Q: The target is a bacterial TOBE domain-containing protein.

Target sequence: MVTHDQEEALTMADRILVMDKGRLAQNGSPFDIYDRPATPFVAAFIGSMNFLQNAVKVGDAVYRVGGCDLQIKGENGTRREAVGSSATIAIRPEDIMIWADRREAHNTVLTEVQRIEYRGSIFRVGLQLKACNENTALVEADVPSEKIRRLNICPAMALPVQFPMDRLRVYSA

Starting minibinder sequence: GKKRMKIILSEADKKKLKKLIKVKDPKLQKALKEMEKIIETGELDLTEEEFEEFLETLEKEGVEEAIKSIAN

Backbone model:
Amino acid sequence: MVTHDQEEALTMADRILVMDKGRLAQNGSPFDIYDRPATPFVAAFIGSMNFLQNAVKVGDAVYRVGGCDLQIKGENGTRREAVGSSATIAIRPEDIMIWADRREAHNTVLTEVQRIEYRGSIFRVGLQLKACNENTALVEADVPSEKIRRLNICPAMALPVQFPMDRLRVYSA
Amino acid sequence: GKKRMKIILSEADKKKLKKLIKVKDPKLQKALKEMEKIIETGELDLTEEEFEEFLETLEKEGVEEAIKSIAN
């Protein structure tokens, strides 16, 4: 969710400089800051972001987190890191796809709906990742109200979701 | 022309600038005014040349020195 102050920064400035720990974290257009945040601090500042901690690189552009292997499009972050390196994986709630398109098999993960929070035109849905025997990874997805009704999304429901490869961000641990 | 810049500071960086403001050094009045503005609004209007100098100072010296350089 973007707050009032965040909306002003995104709409009124030609350039945004984000400082963290006395150093420049990112310098860019409002769009670049939101769409391609360079660090977890930047990612967390504007809008909402899911952070999947303790990911491990297990292959070329492949990271394991919560028992799930996620393929990430190769222009993000730590692709030069060695297999076994720790990472944080991030994706925004609006980028998680719910029961939408099964033609693409990559990054489809079974979840269980934990909670549903009304926010007007969308619901924020809490999802527990269920792949590979672990219940520790929790993400939030923003789901349009009409889709909630059409699919009868409710707590405890099993719900397949997809993490689009080009919407995942990788940060070094 | 000047471009509208928005500076977003971590809470730790804001705290450091607030400590400098409390000292109220009269020789730094202009820089302190800019620091107060940045803490409150994050707004900064710079020419391209001022922006490049600000970034260089920021990388080398840190945020407080960068603010001092554009205030003078």

A: All structures and changes in binding described here are computed predictions, not measurements.

Q: The first step makes Lys6Arg in the binder's first strand and Phe54Tyr in its third helix. What happens?

A: Lys6 touches target Ala9 and forms backbone hydrogen bonds with target Arg15 and Leu17, while Phe54 rests against that same leucine. The modelled interface deteriorates sharply. The variant has no reliable placement on the target, and neither mutation can be blamed alone. The starting design remains the incumbent, the best so far.

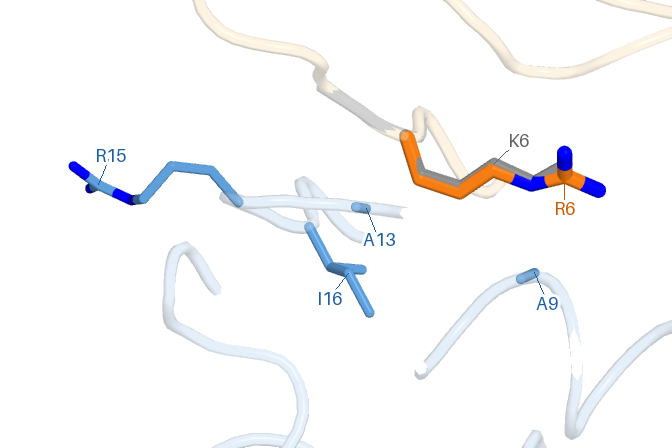
Binder Lys6Arg near target Ala9, Ala13, Arg15 and Ile16, with the old side chain gray, the new one orange and target residues blue. Throughout, dashed lines are the polar contacts of just the one model drawn; the discussion ignores those that don't recur across predictions.

Q: What about Ile7Tyr with Ile8Val, both in the first strand?

A: Ile7 contacts target Leu17. Ile8 sits against target Ile16, Val18 and Phe45, pairing its backbone with Leu17 and Met19. There is a large deterioration, with no dependable binding pose, and both mutations are dropped. Tyrosine may be too bulky, or valine too short to fill its hydrophobic patch.

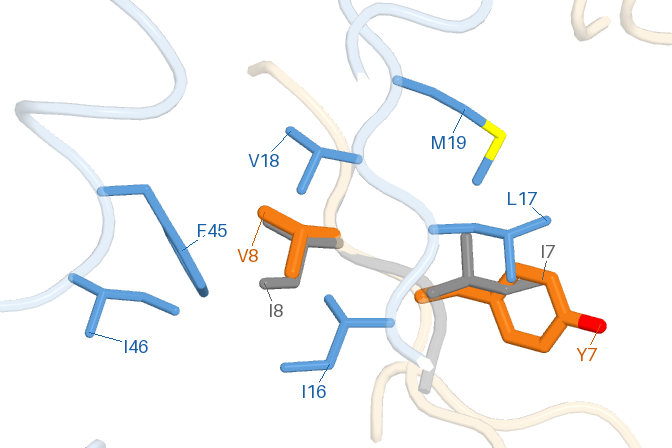
Binder Ile7Tyr and Ile8Val with target Ile16, Leu17, Val18, Met19 and Phe45.

Q: And Leu55Trp alone?

A: Leu55, in the binder's third helix, also leans on target Leu17. The modelled interface deteriorates, so leucine stays. The variant's position is uncertain, but the large indole ring plausibly fits poorly where the helix meets the target.

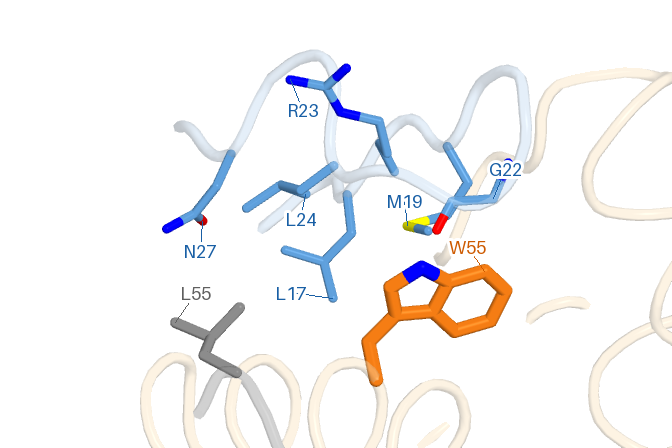
Binder Leu55Trp, overlaid on the earlier design's pose, near target Leu17, Met19 and Leu24.

Q: How do Lys6Glu and Ile8Met fare together?

A: Both binder positions pair with the target's strand, Lys6 beside target Ala9 and Ile8 against Ile16, Val18 and Phe45. This step leaves the modelled interface worse, and the incumbent stands. Those contacts survive, Met8 adds target Ile46, and binder Val63 reaches target Met19 and Gly22. However, binder Arg4 loses its hydrogen bond to target Met12, and binder Ser10 lets go of target Met19 and Phe41. The losses at either end of the strand may outweigh the gains.

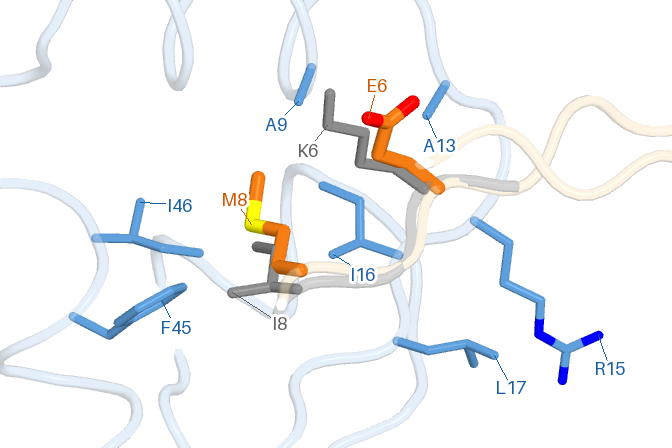
Binder Lys6Glu and Ile8Met with target Ala9, Ile16, Phe45 and Ile46.

Q: What does Leu9Phe do?

A: Leu9, at the end of the binder's first strand, lies against target Met19. The modelled interface improves, and Phe9 joins the incumbent. It touches the same methionine, as binder Val63 now does, although binder Ser10 loses its backbone bond there. Aromatic rings often associate favorably with methionine, so the broader side chain probably covers it better.

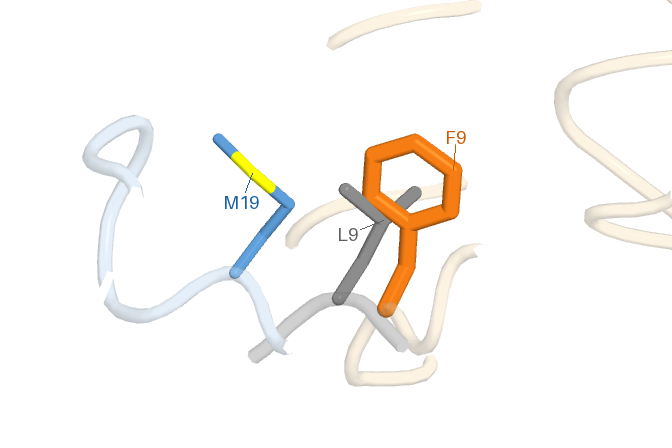
Binder Leu9Phe beside target Met19.

Q: On that design, what comes of Ile7Val with Ile8Leu?

A: Ile7 meets target Leu17, and Ile8 meets target Ile16, Val18 and Phe45. The modelled interface is essentially unchanged, so the pair is not kept. Val7 adds target Met19, while Leu8 retains isoleucine's partners. Both sites seem to tolerate these aliphatic swaps.

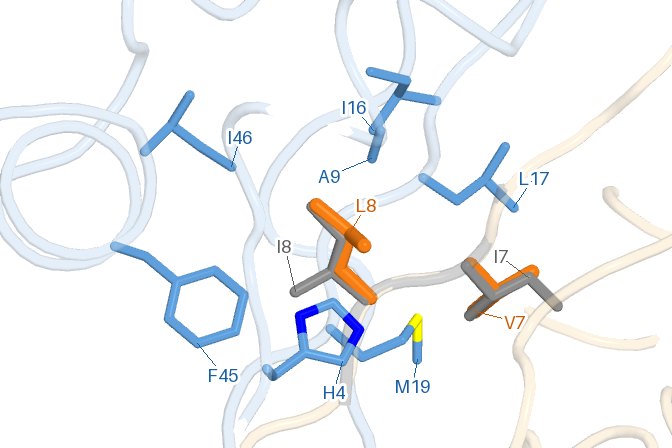
Binder Ile7Val and Ile8Leu with target Ile16, Leu17, Met19 and Phe45.

Q: What about Arg4Pro in the first strand and Leu58Gln in the third helix?

A: Arg4 touches target Met12 and Ala13, and its backbone bonds to Asp14 and Arg15. Binder Leu58 contacts target Met19. The modelled interface deteriorates severely, and the variant is discarded. No trustworthy pose emerges, but either mutation could be responsible: proline lacks the amide hydrogen used in strand pairing, and glutamine brings a polar group to a hydrophobic contact.

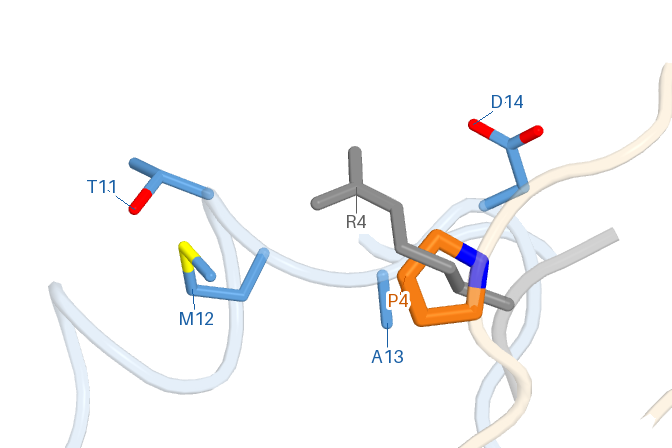
Binder Arg4Pro near target Thr11, Met12, Ala13 and Asp14.

Q: The next step combines Ile7Val, Glu43Gln and Phe51His. What is predicted?

A: Ile7 touches target Leu17, and Glu43, in the binder's second strand, has no consistent partner. Phe51, in its third helix, covers target Arg15 and Leu17. A steep deterioration follows, leaving the incumbent in place. Val7 keeps its contact, Gln43 hydrogen-bonds to target Glu8, and His51 bonds to target Arg15 but leaves Leu17. New polar bonds may not repay lost hydrophobic cover, though the histidine's effect is not isolated.

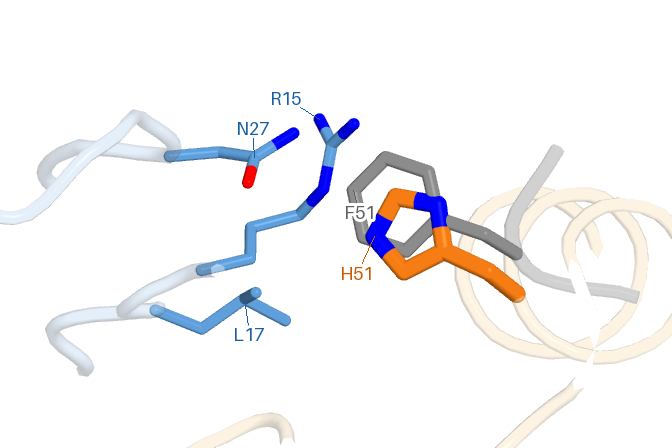
Binder Phe51His with target Arg15, Leu17 and Asn27.

Q: And Ile7Leu by itself?

A: Ile7 rests on target Leu17. The modelled interface holds steady, and the incumbent keeps isoleucine. Leucine makes the same contact, suggesting that the exact branching matters little here.

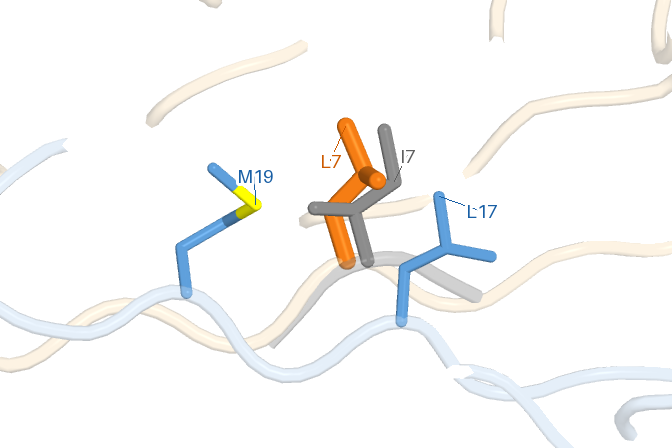
Binder Ile7Leu beside target Leu17 and Met19.

Q: What does Ile8Met do alone?

A: Ile8 occupies the patch formed by target Ile16, Val18 and Phe45. There is no appreciable change in the modelled interface, so methionine is not adopted. It keeps those neighbors and extends to target Gln6, Ala9 and Ile46. The cost of ordering a flexible side chain may offset its longer reach.

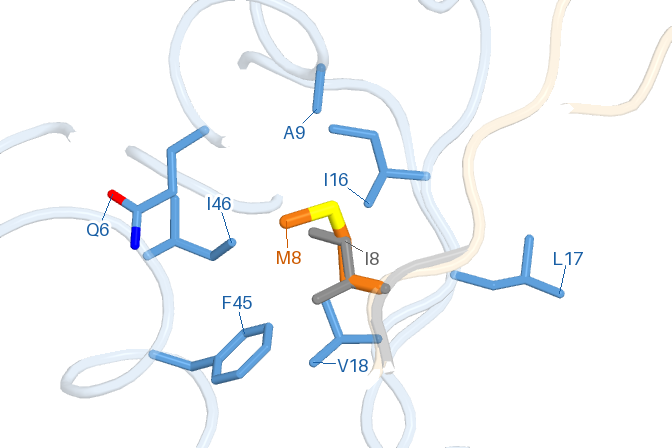
Binder Ile8Met among target Gln6, Ala9, Ile16, Val18, Phe45 and Ile46.

Q: How about Glu36Lys in the second helix with Val63Met in the fourth?

A: Glu36 makes no lasting contact, while Val63 touches target Met19. Together the mutations improve the modelled interface, and both carry forward. Met63 spans target Met19 and Gly22. Binder Ser10 regains its backbone bond to target Met19 and meets Asp20, and binder Met5 touches target Arg15. Methionine's reach is a plausible cause, but Lys36 could contribute through charge despite also lacking a steady partner.

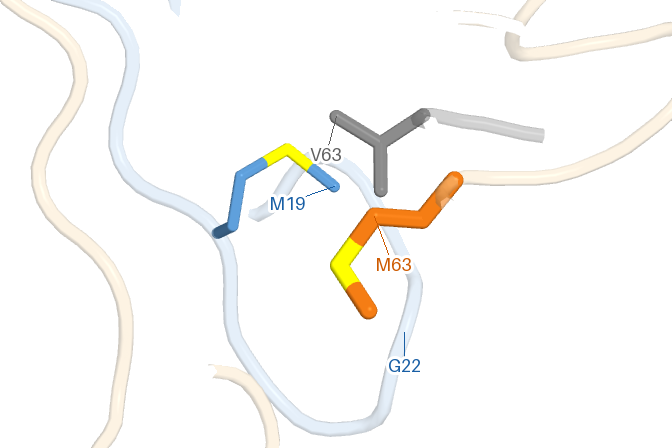
Binder Val63Met with target Met19 and Gly22.

Q: What follows from Arg4Met, Asp13Gln and Met63Ile?

A: Besides pairing with the target's strand, Arg4 hydrogen-bonds to the backbone of target Met12. Asp13, in the binder's first helix, bonds to the backbone of target Asp20, Lys21 and Gly22. Binder Met63 contacts target Met19 and Gly22. The modelled interface deteriorates greatly, and none is kept. Met4 preserves the pairing but loses the side-chain bond, Gln13 touches target Met19 and Asp20 without bonding to the loop, and Ile63 has no stable contact. Any of these losses could matter.

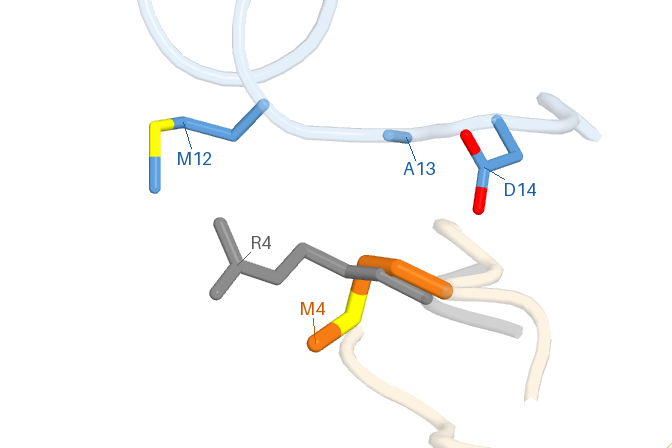
Binder Arg4Met near target Met12, Ala13 and Asp14.

Q: What if Ile7Val and Ile8Leu come with Glu56Lys?

A: Ile7 contacts target Leu17, and Ile8 target Ile16, Val18 and Phe45. Glu56, in the binder's third helix, has no regular partner. The modelled interface improves, making this the incumbent. Val7 adds target Met19, and Leu8 trades target Val18 for Ala9. Binder Ser10 gains a hydrogen bond to target Asp20, and binder Lys6 and Ala12 reach target Ala13 and Lys21 respectively, while binder Asp13 loses part of its hold on the loop.

Lys56 makes no steady contact either. Since the strand pair is neutral in the earlier step, the charge reversal may help indirectly, but the surrounding design also differs, so the credit is unresolved.

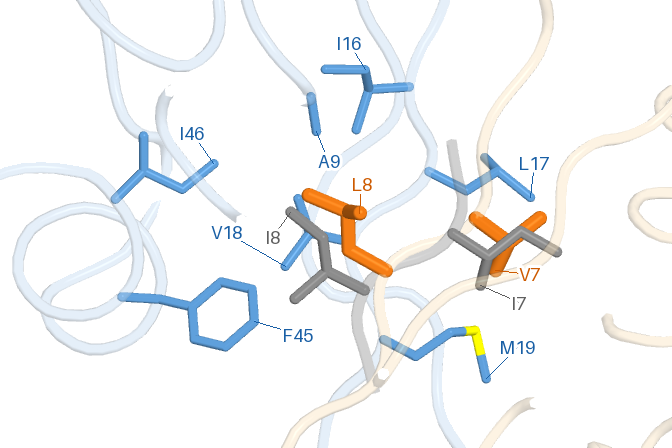
Binder Ile7Val and Ile8Leu with target Ala9, Ile16, Leu17, Met19 and Phe45.

Q: What does Phe9Val do?

A: Phe9 lies against target Met19. With valine, the modelled interface deteriorates sharply, so phenylalanine stays. Val9 only grazes target Met19 and Phe45. Although binder Leu8 gains target Val18 and Ile46, the binder's first helix loses contacts, and its Lys3 leaves target Asp14 for the like-charged Arg15. Valine appears too small, consistent with phenylalanine also outperforming leucine here.

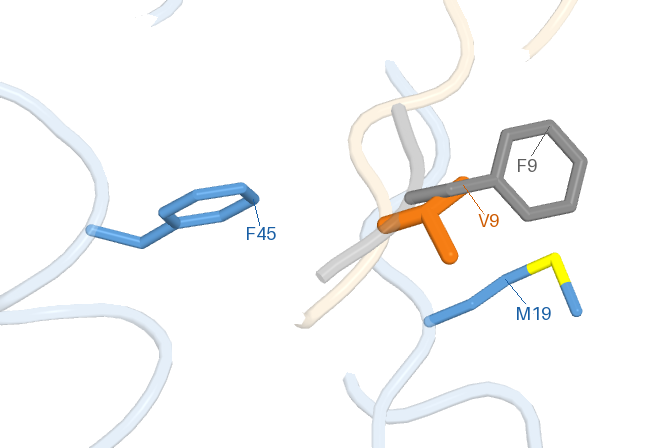
Binder Phe9Val beside target Met19 and Phe45.

Q: And Lys3Arg with Arg4Tyr?

A: Lys3, in the loop before the binder's first strand, touches target Asp14. Arg4 forms a salt bridge with that aspartate and bonds to the backbone of target Met12. The deterioration is large, and the incumbent stands. Tyr4 keeps the strand pairing but neither of those interactions, and Arg3 sits near the positive target Arg15. Other contacts shift, including a new salt bridge from binder Lys6 to target Glu8 and a lost bond from binder Ser10 to target Asp20. Repulsion and lost anchoring may both contribute.

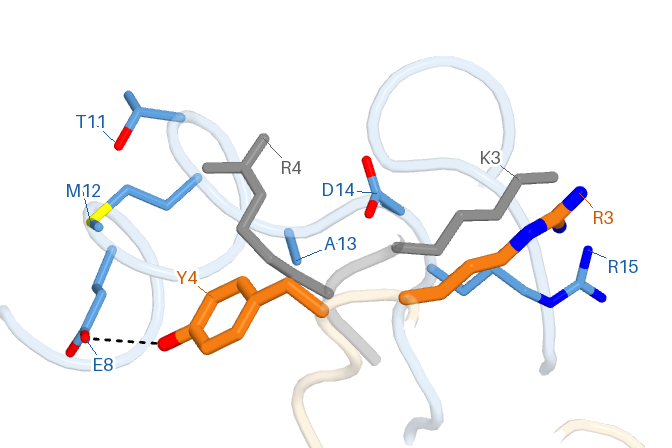
Binder Lys3Arg and Arg4Tyr with target Glu8, Met12, Asp14 and Arg15.

Q: Which design comes out best overall?

A: It carries Ile7Val, Ile8Leu, Leu9Phe, Glu36Lys, Glu56Lys and Val63Met. Its modelled interface improves greatly on the starting one and is predicted with confidence.

Final sequence: GKKRMKVLFSEADKKKLKKLIKVKDPKLQKALKEMKKIIETGELDLTEEEFEEFLKTLEKEGMEEAIKSIAN

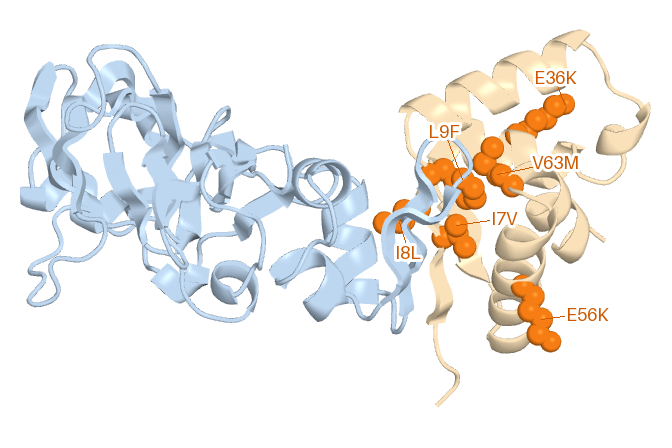
The final complex, with the target pale blue, the binder pale orange and side chains that differ from the start as orange spheres.

Q: What does this target want from a binder?

A: The predictions favor a strand whose backbone, at binder positions 4, 6, 8 and 10, pairs with target Asp14, Arg15, Leu17 and Met19. They accept isoleucine, leucine or valine at position 7 against target Leu17, and isoleucine, leucine or methionine at 8 against target Ile16 and Phe45. Phenylalanine at 9, over target Met19, is the only gain traced to a single mutation.

Binder Phe51, Phe54, Leu55, Leu58 and Met63 supply hydrophobic cover for target Leu17, Met19 and Leu24. Polar side chains hold the ends: binder Arg4 at target Met12 and Asp14, and binder Ser10 and Asp13 at the target's loop from Asp20 to Gly22.

The predictions disfavor valine at binder position 9 and tryptophan at 55. Less certainly, because the evidence comes from combined mutations, they also argue against replacing the binder's Arg4 or Asp13, making its hydrophobic contacts more polar, or bringing positive charge close to target Arg15.